Q: What is the target, and where does the binder sit on it?

A: It is a talin 1-like rod-segment protein from jawed vertebrates, possibly just one domain of it. The binder, a 119-residue nanobody, sits against a helical surface. The structures and binding effects described here may be plausible, but all are computed, not measured.

Q: The target sequence is: MLFLFISSSFPLSLSPPLRDKAPGQRECDCSIDNINRCIRNIEQASLAAVSQNLASRDDISLEALQEQLTSTVQEIGYLIDPISTAARGEAAQLGHKVTQLAGYYEPLIRASVGVASKLQVHQQQMAFLDQTKTLAESALQMIYAAKEGGGNPKVWKNMGDRAKISCH

The starting nanobody is: QVQLQESGGGLVQAGGSLRLSCAASGTTFSTLVMGWYRQAPGKQREWVAGIATRGDTAYADFVKGRFTISRDNAKNTVFLQMNSLKPEDTAVYYCNRLADLYGTGKTPWGKGTQVTVSS

Modelled complex:
């Protein structure tokens, strides 16, 4: 298909200014960047763990980290349905909800790396960090789907299921 | 399913160099944190080096700056440049996802490539 300028490109501009984004799109892009940074942090923690250089979190107990992790995953789960709804017709709300979602990923990663740092078996450390990475990758999929103005119901359900699995 | 094929091993004198390659197929290789591992006869497989999706690297202490891991995501390939080789580096070398060392079973191990360092 040539969108060769017949309609959408030509009447708008052949040389658009730095493209203004639809409402909520900038927030989604910023959120994607934040979650990608979190994924890089997870990967660095995995490399540190396998090289026996993952520093233990002496400032907080394993129990407290697990509680932070569980609470954070719950909050992520609560946002899935609202994001799905906003993606279908509430563009300004979409950006706000996605920003809320992404905001939970830094504390999620900190808690997850903290838990991994207290596990004694490298297999457990690596498996846990891999699960955390998968949850973050699922959030990226959800945000990309939300940017397209709605989502496949299977995608939204899968995100919810992954959030519940990560609590365990 | 990801399939891995290691190559580049051989017999080399102590102090010599080898470059190992690992070709991957059947997946989006650029999203995987990859590692090199080795197993000497009668020993457990041990991690040698790792590389994250954007190029961050880590090395086992016994490497001591002698090995360099790298990747070419366009070619679905991971490399291990081994310099200043020692007889204790003699082993079969394998590549895999960093997480699969511990038996997730998602990516089967390849046959490996034999590195033999003579004194």
């Amino acid at each position: 298909m040539l969108f060769l300028f017949i309609s959408s490109s030509f009447p708008l501009s052949l040389s658009p200014p730095l493209r203004d984004k639809a409402p909520g799109q900038r927030e989604c892009d910023c959120s994607i960047d934040n979650i990608n940074r979190c994924i890089r942090n997870i990967e660095q923690a995995s490399l540190a763990a396998v090289s026996q250089n993952l520093a233990s979190r002496d400032d907080i107990s394993l129990e407290a980290l697990q509680e932070q992790l569980t609470s954070t995953v719950q909050e992520i789960g609560y946002l899935i349905d609202p994001i799905s709804t906003a993606a279908r017709g509430e563009a300004a709300q979409l950006g706000h909800k996605v920003t809320q979602l992404a905001g939970y990923y830094e504390p999620l990663i900190r808690a997850s790396v903290g838990v991994a740092s207290k596990l004694q078996v490298h297999q457990q450390q690596m498996a846990f960090l891999d699960q955390t990475k998968t949850l973050a990758e699922s959030a990226l999929q959800m945000i990309y789907a939300a940017k397209e103005g709605g989502g496949n119901p299977k995608v939204w359900k899968n995100m919810g299921d992954r959030a519940k699995i990560s609590c365990h | 399913q990801v399939q891995l094929q290691e190559s580049g091993g051989g017999l080399v004198q102590a102090g010599g160099s080898l470059r190992l390659s690992c070709a991957a197929s059947g997946t989006t290789f650029s999203t995987l944190v990859m590692g090199w591992y080795r197993q000497a006869p009668g020993k457990q497989r041990e991690w040698v080096a790792g590389i994250a999706t954007r190029g961050d690297t880590a090395y086992a202490d016994f490497v001591k700056g002698r090995f360099t891991i790298s990747r070419d995501n366009a070619k679905n390939t991971v490399f291990l440049q081994m310099n200043s080789l020692k007889p204790e580096d003699t082993a079969v070398y394998y590549c895999n996802r960093l997480a699969d060392l511990y038996g997730t079973g998602k990516t089967p191990w390849g046959k490996g490539t034999q590195v033999t360092v003579s004194s």

Numbering sequentially along each chain, what touches what?

A: The target offers a hydrophobic patch of Leu47, Val50 and Met126, with charged Arg40, Glu43, Asp130 and Lys133 also in the site. The binder's Leu98 and framework Trp47 cover the patch, its CDR2 loop meets Arg40, Glu43 and Gln44, and its Arg97 and Lys106 form salt bridges with Asp130. This design is our first reference, and each replacement is made in the current reference, the best design so far.

Q: The binder's Asp56, in CDR2, hydrogen-bonds to and rests against the target's Gln44. Is binding preserved with D56P?

A: Yes, it is predicted to be essentially preserved. Proline only grazes the target's Gln44 and Leu47, so the hydrogen bond seems dispensable. The reference keeps Asp56.

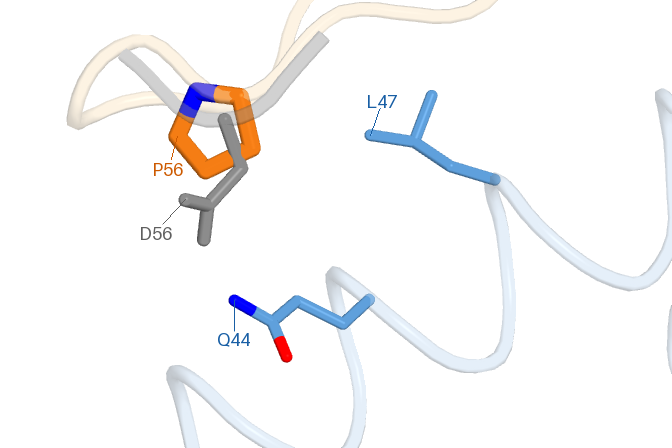
D56P with the target's Gln44 and Leu47, showing the old side chain in gray, the new in orange and target residues in blue. Only one of the repeated predictions is pictured each time, with dashes for its possible hydrogen bonds; the text counts only contacts that most of the models share.

Q: Thr31, in the binder's CDR1, makes a backbone hydrogen bond to the target's Lys133. What would you anticipate from T31D?

A: A predicted decline, so Thr31 stays. Aspartate keeps the backbone bond but gains no salt bridge with the lysine. The contacts don't explain the loss.

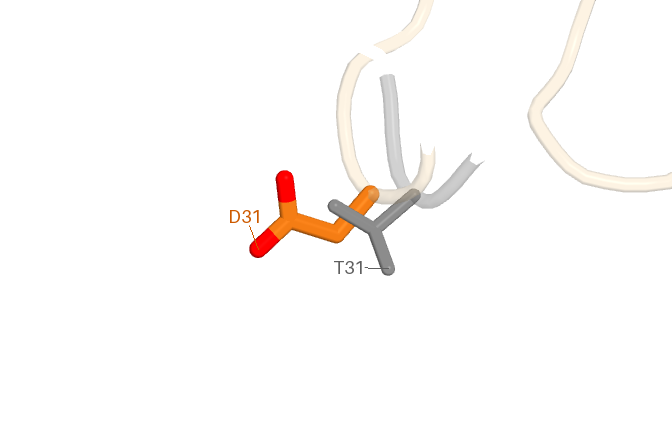
T31D, with no target residue near enough to be drawn.

Q: The binder's Leu98, in CDR3, packs against the target's Ser46, Leu47, Val50 and Met126. Does L98P weaken or strengthen the grip?

A: It weakens the predicted grip greatly, and no reliable pose emerges. Proline probably covers less of the hydrophobic patch and may distort the loop. Leu98 stays.

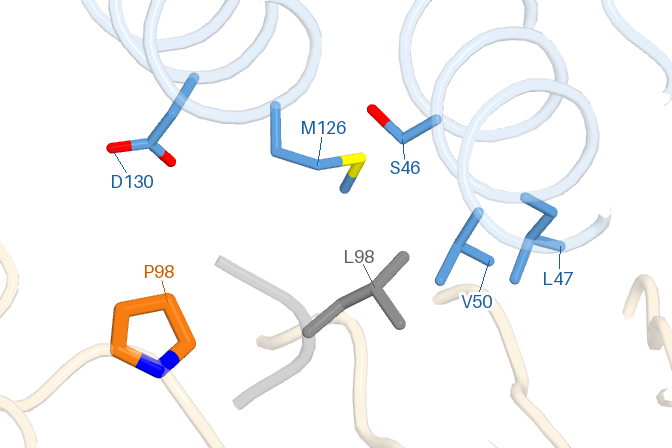
Overlay of L98P with the target's Ser46, Leu47, Val50 and Met126.

Q: The binder's Arg54, in CDR2, lies against the target's Arg40. What is your best estimate for R54A?

A: Binding strengthens, by this estimate, and the design becomes the reference. Alanine still touches Arg40, and the likely gain is relief from repulsion between two positive charges.

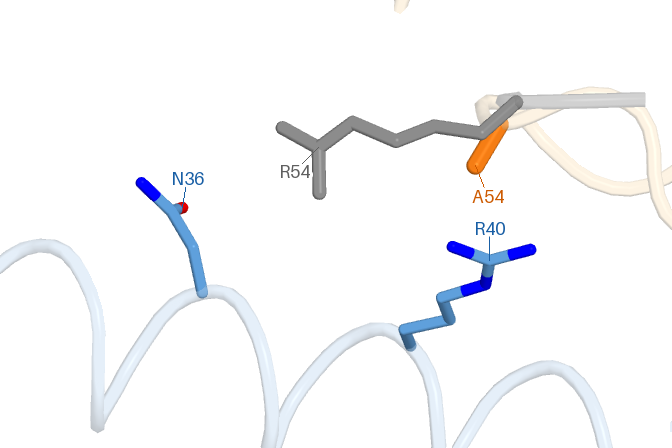
R54A with the target's Asn36 and Arg40.

Q: The binder's Val33 contacts the target's Glu43, while Thr57 brushes the target's Leu47 and Ala58 sits against it. Does binding survive V33W, T57I and A58Y together?

A: No, predicted binding is much reduced, and the model cannot place the binder with confidence. Aromatic rings at two small contact positions may crowd the helix, though no single replacement can be blamed. None is kept.

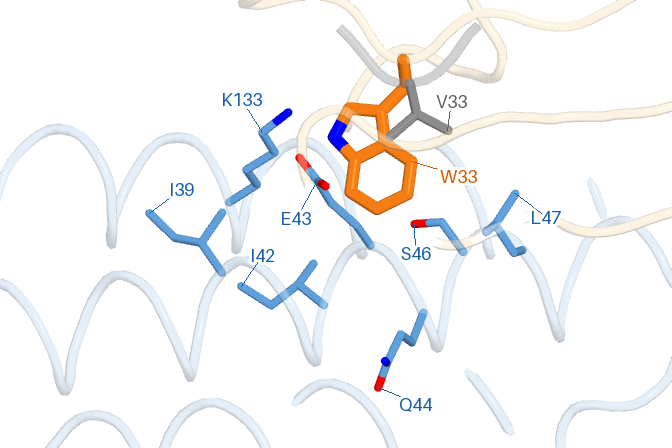
Overlay of V33W with target residues including Glu43, Ser46 and Leu47.

Q: The binder's Ile51 grazes the target's Leu47, Ala58 rests on it, and Leu101 skims the target's Val50. What would you expect from I51L, A58H and L101Y?

A: A steep predicted decline, without a dependable pose. A ring again replaces Ala58, hinting at limited room there, but the other two changes could also be responsible. The reference stands.

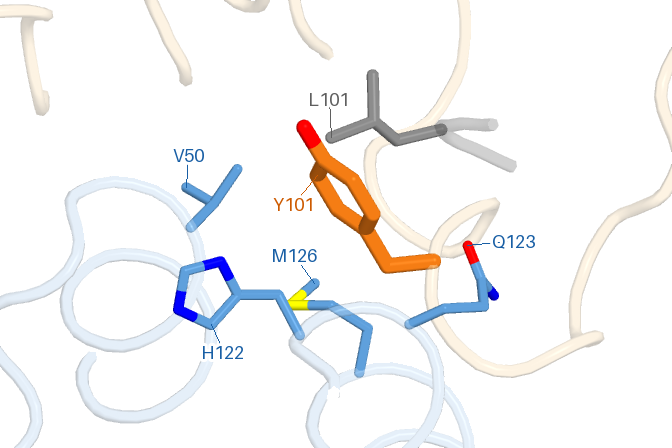
Overlay of L101Y with the target's Val50, His122, Gln123 and Met126.

Q: The binder's Thr53 hydrogen-bonds to the target's Glu43, Arg97 pairs with Asp130, and Leu98 covers the hydrophobic patch. How do T53K, R97K and L98E affect the grip?

A: They weaken it sharply in the prediction, leaving the pose uncertain, and are dropped. Burying glutamate against nonpolar side chains is a plausible cost, although the lysines may contribute.

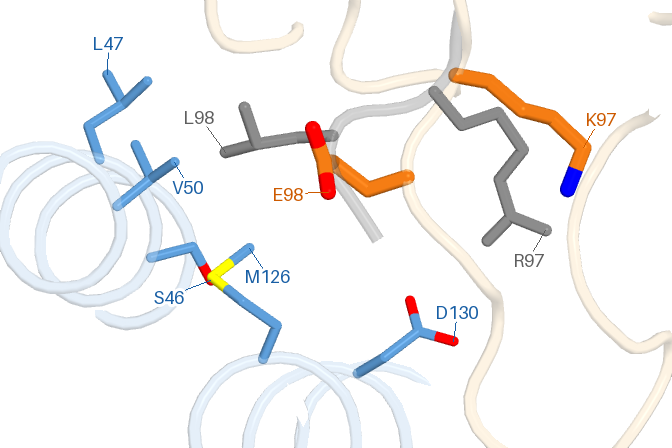
Overlay of L98E and R97K with the target's Leu47, Val50, Met126 and Asp130.

Q: The binder's Ala52 touches the target's Glu43, Asp56 bonds to Gln44 and now also Arg40, and Leu98 lies on the patch. What is your estimate for A52I, D56A and L98Y?

A: Binding weakens greatly, by this estimate, with no convincing pose. Extra bulk at 52 or 98 seems the likelier cause, since Asp56 proved replaceable earlier, though that was before it paired with Arg40. None carries forward.

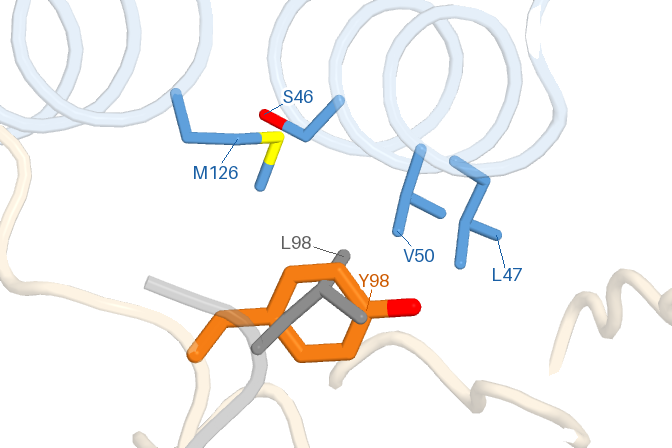
Overlay of L98Y with the target's Ser46, Leu47, Val50 and Met126.

Q: Ala99, in the binder's CDR3, rests against the target's Asp130. Is binding preserved with A99T?

A: Yes, essentially, according to the prediction. Threonine keeps that contact, while the binder's Arg97 loses its salt bridge to Asp130, suggesting that this bridge is not indispensable. The reference retains Ala99.

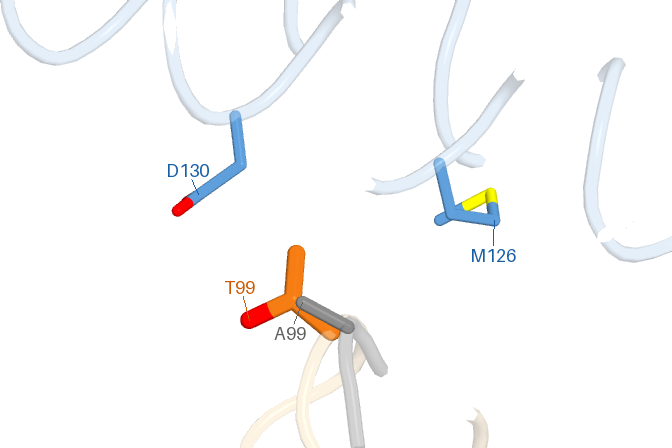
A99T with the target's Met126 and Asp130.

Q: The binder's Ala52 meets the target's Glu43, Leu98 meets the patch, and Thr104 meets Gln123. What do you anticipate from A52K, L98M and T104S?

A: A large predicted decline, with no trustworthy pose, so the reference stands. Lysine may be too long for position 52 despite the nearby glutamate, or methionine may fit the patch poorly. This design cannot separate the causes.

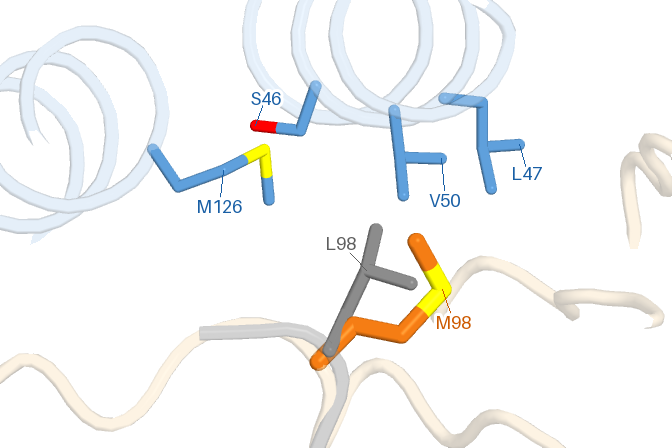
Overlay of L98M with the target's Ser46, Leu47, Val50 and Met126.

Q: The binder's Val33 lies against the target's Glu43, Ala54 against Arg40, and Leu98 against the patch. Do V33Y, A54Y and L98T tighten or loosen the grip?

A: They loosen the modelled grip severely, and no pose is well supported. The tyrosines may crowd the helix while threonine leaves the patch underfilled. All are set aside.

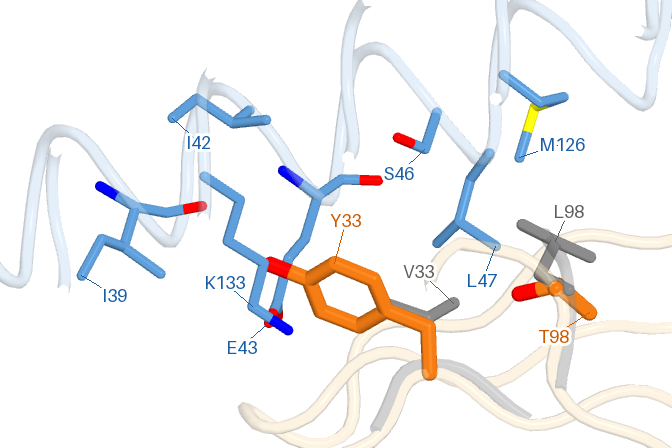
Overlay of V33Y and L98T with the target's Glu43, Ser46, Leu47 and Met126.

Q: The binder's Val33 and Thr53 both contact the target's Glu43, the latter with hydrogen bonds, and Leu101 grazes Val50. What is your estimate for V33M, T53S and L101P?

A: Binding strengthens, by this estimate, and all three enter the reference. Met33 reaches the target's Glu43, Ser46 and Leu47, Ser53 keeps the hydrogen bonds, and Pro101 brushes Gln123. The binder's Asp56 stops packing against Gln44, and Leu98 against Ser46. Flexible methionine may fill space along the helix, but the gain belongs to the set.

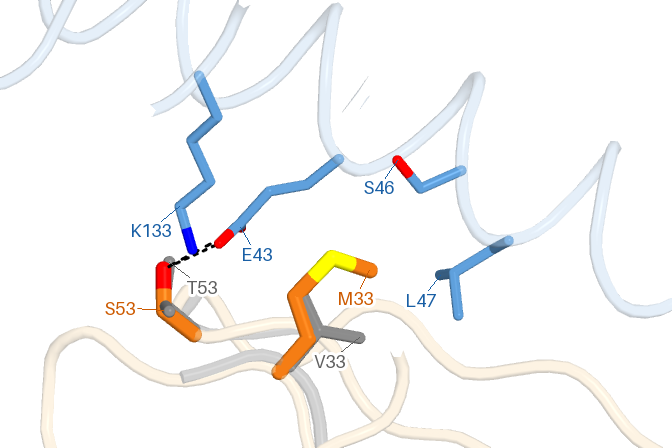
Overlay of V33M and T53S with the target's Glu43, Ser46, Leu47 and Lys133.

Q: Tyr102, in the binder's CDR3, leans on the target's Gln123. Does binding hold with Y102M?

A: Yes, predicted binding is about the same. Methionine makes no lasting target contact, so the ring seems to add little in this reference. Tyr102 stays.

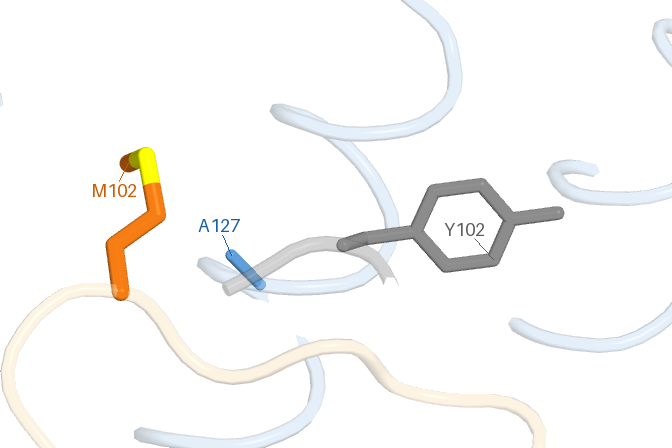
Overlay of Y102M with the target's Ala127.

Q: The binder's Thr28, Gly103 and Thr104 currently make no consistent target contact. What would you expect from T28N, G103S and T104G?

A: A predicted improvement, making this the reference. Ser103 packs against the target's Ala127 and hydrogen-bonds to Asp130, while Asn28 and Gly104 make no lasting contact and the binder's Ala54 leaves Arg40. The serine hydroxyl is a plausible source of the gain, though it is not tested alone.

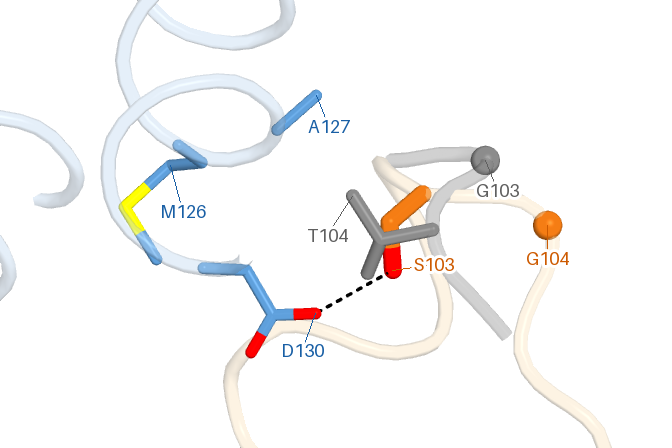
G103S and T104G with the target's Met126, Ala127 and Asp130.

Q: The binder's Met33 spans the target's Glu43, Ser46 and Leu47. Does M33K weaken or strengthen the grip?

A: It weakens the predicted grip drastically, and the pose becomes unreliable. Lysine might seem a partner for Glu43, but burying its charge near Leu47 probably costs more than pairing could repay. Met33 stays.

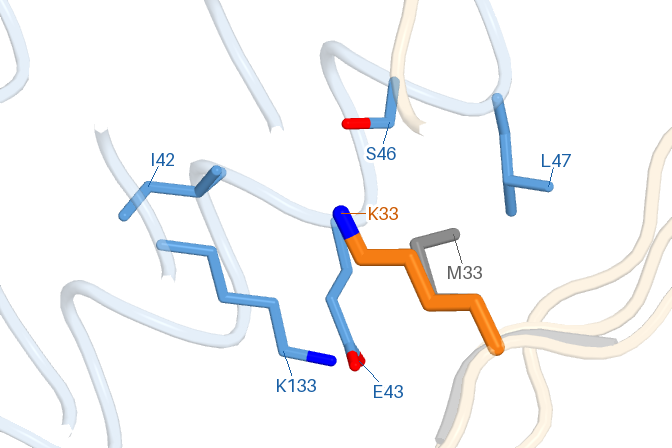
Overlay of M33K with the target's Glu43, Ser46, Leu47 and Lys133.

Q: The binder's Thr57 skims the target's Leu47, Ala99 touches Asp130, and Tyr102 now packs against Val50, Gln123 and Met126. What is your estimate for T57Y, A99R and Y102W?

A: Binding weakens, by this estimate. Tyr57 only grazes the target's Leu47, Arg99 its Met126, and Trp102 its Gln123 and Ala127. The binder also loses Asp56's bond to Gln44 and the bonds from Arg97 and Ser103 to Asp130. The larger side chains may push the loops out of place, and none is kept.

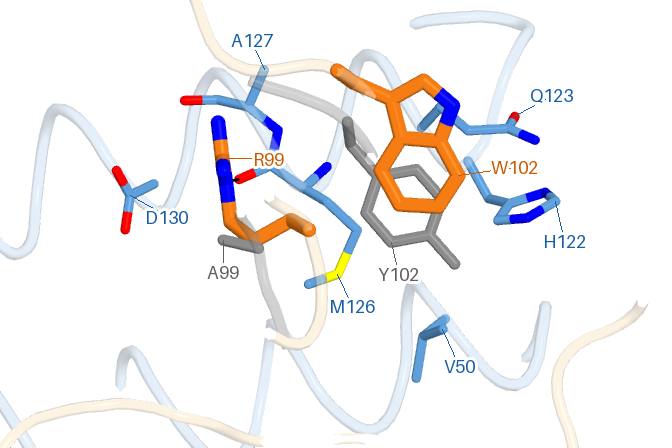
Y102W and A99R with target residues including Val50, Gln123, Met126 and Asp130.

Q: The binder's Leu32 brushes the target's Lys133, Arg97 pairs with Asp130, and Leu98 contacts Val50 and Met126. Is binding preserved with L32Y, R97F and L98I?

A: No, the predicted loss is large. Tyr32 still only brushes Lys133, Phe97 has no stable contact, and Ile98 keeps just Val50. The binder's Tyr102 also loses its packing, suggesting that CDR3 as a whole sits less well. The reference stands.

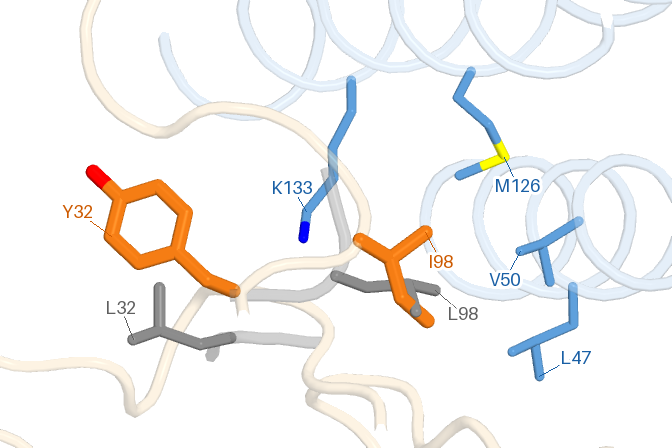
L98I and L32Y with the target's Leu47, Val50, Met126 and Lys133.

Q: Which design is best overall?

A: The one carrying T28N, V33M, T53S, R54A, L101P, G103S and T104G. It is predicted to bind far better than the start, with a confidently modelled interface.

Its sequence is: QVQLQESGGGLVQAGGSLRLSCAASGTNFSTLMMGWYRQAPGKQREWVAGIASAGDTAYADFVKGRFTISRDNAKNTVFLQMNSLKPEDTAVYYCNRLADPYSGGKTPWGKGTQVTVSS

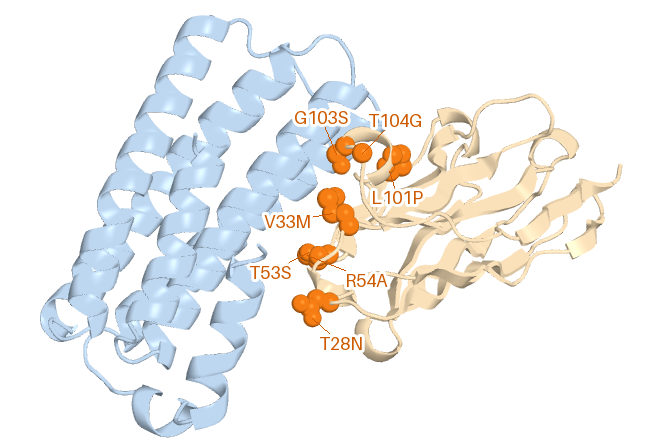
The final complex, with the target in pale blue, the binder in pale orange and side chains that differ from the start as orange spheres.

Q: What does this target want from a binder?

A: The predictions favor nonpolar cover for the target's Leu47, Val50 and Met126, supplied by the binder's Met33, Trp47, Ala58 and Leu98, with Tyr102 alongside. Every design replacing Leu98 fares far worse, though only proline is tested alone.

Around that core they favor small or polar partners: the binder's Ala52 and hydrogen-bonding Ser53 at the target's Glu43, its Thr31 backbone at Lys133, and its Arg97, Ser103 and compact Ala99 at Asp130. Position 56 appears more forgiving.

They disfavor arginine at binder position 54, facing the target's Arg40, as well as lysine at 33 and aspartate at 31. Less certainly, because the evidence comes from combined replacements, they disfavor aromatic rings at 33 and 58 and bulky side chains at 52 and 99.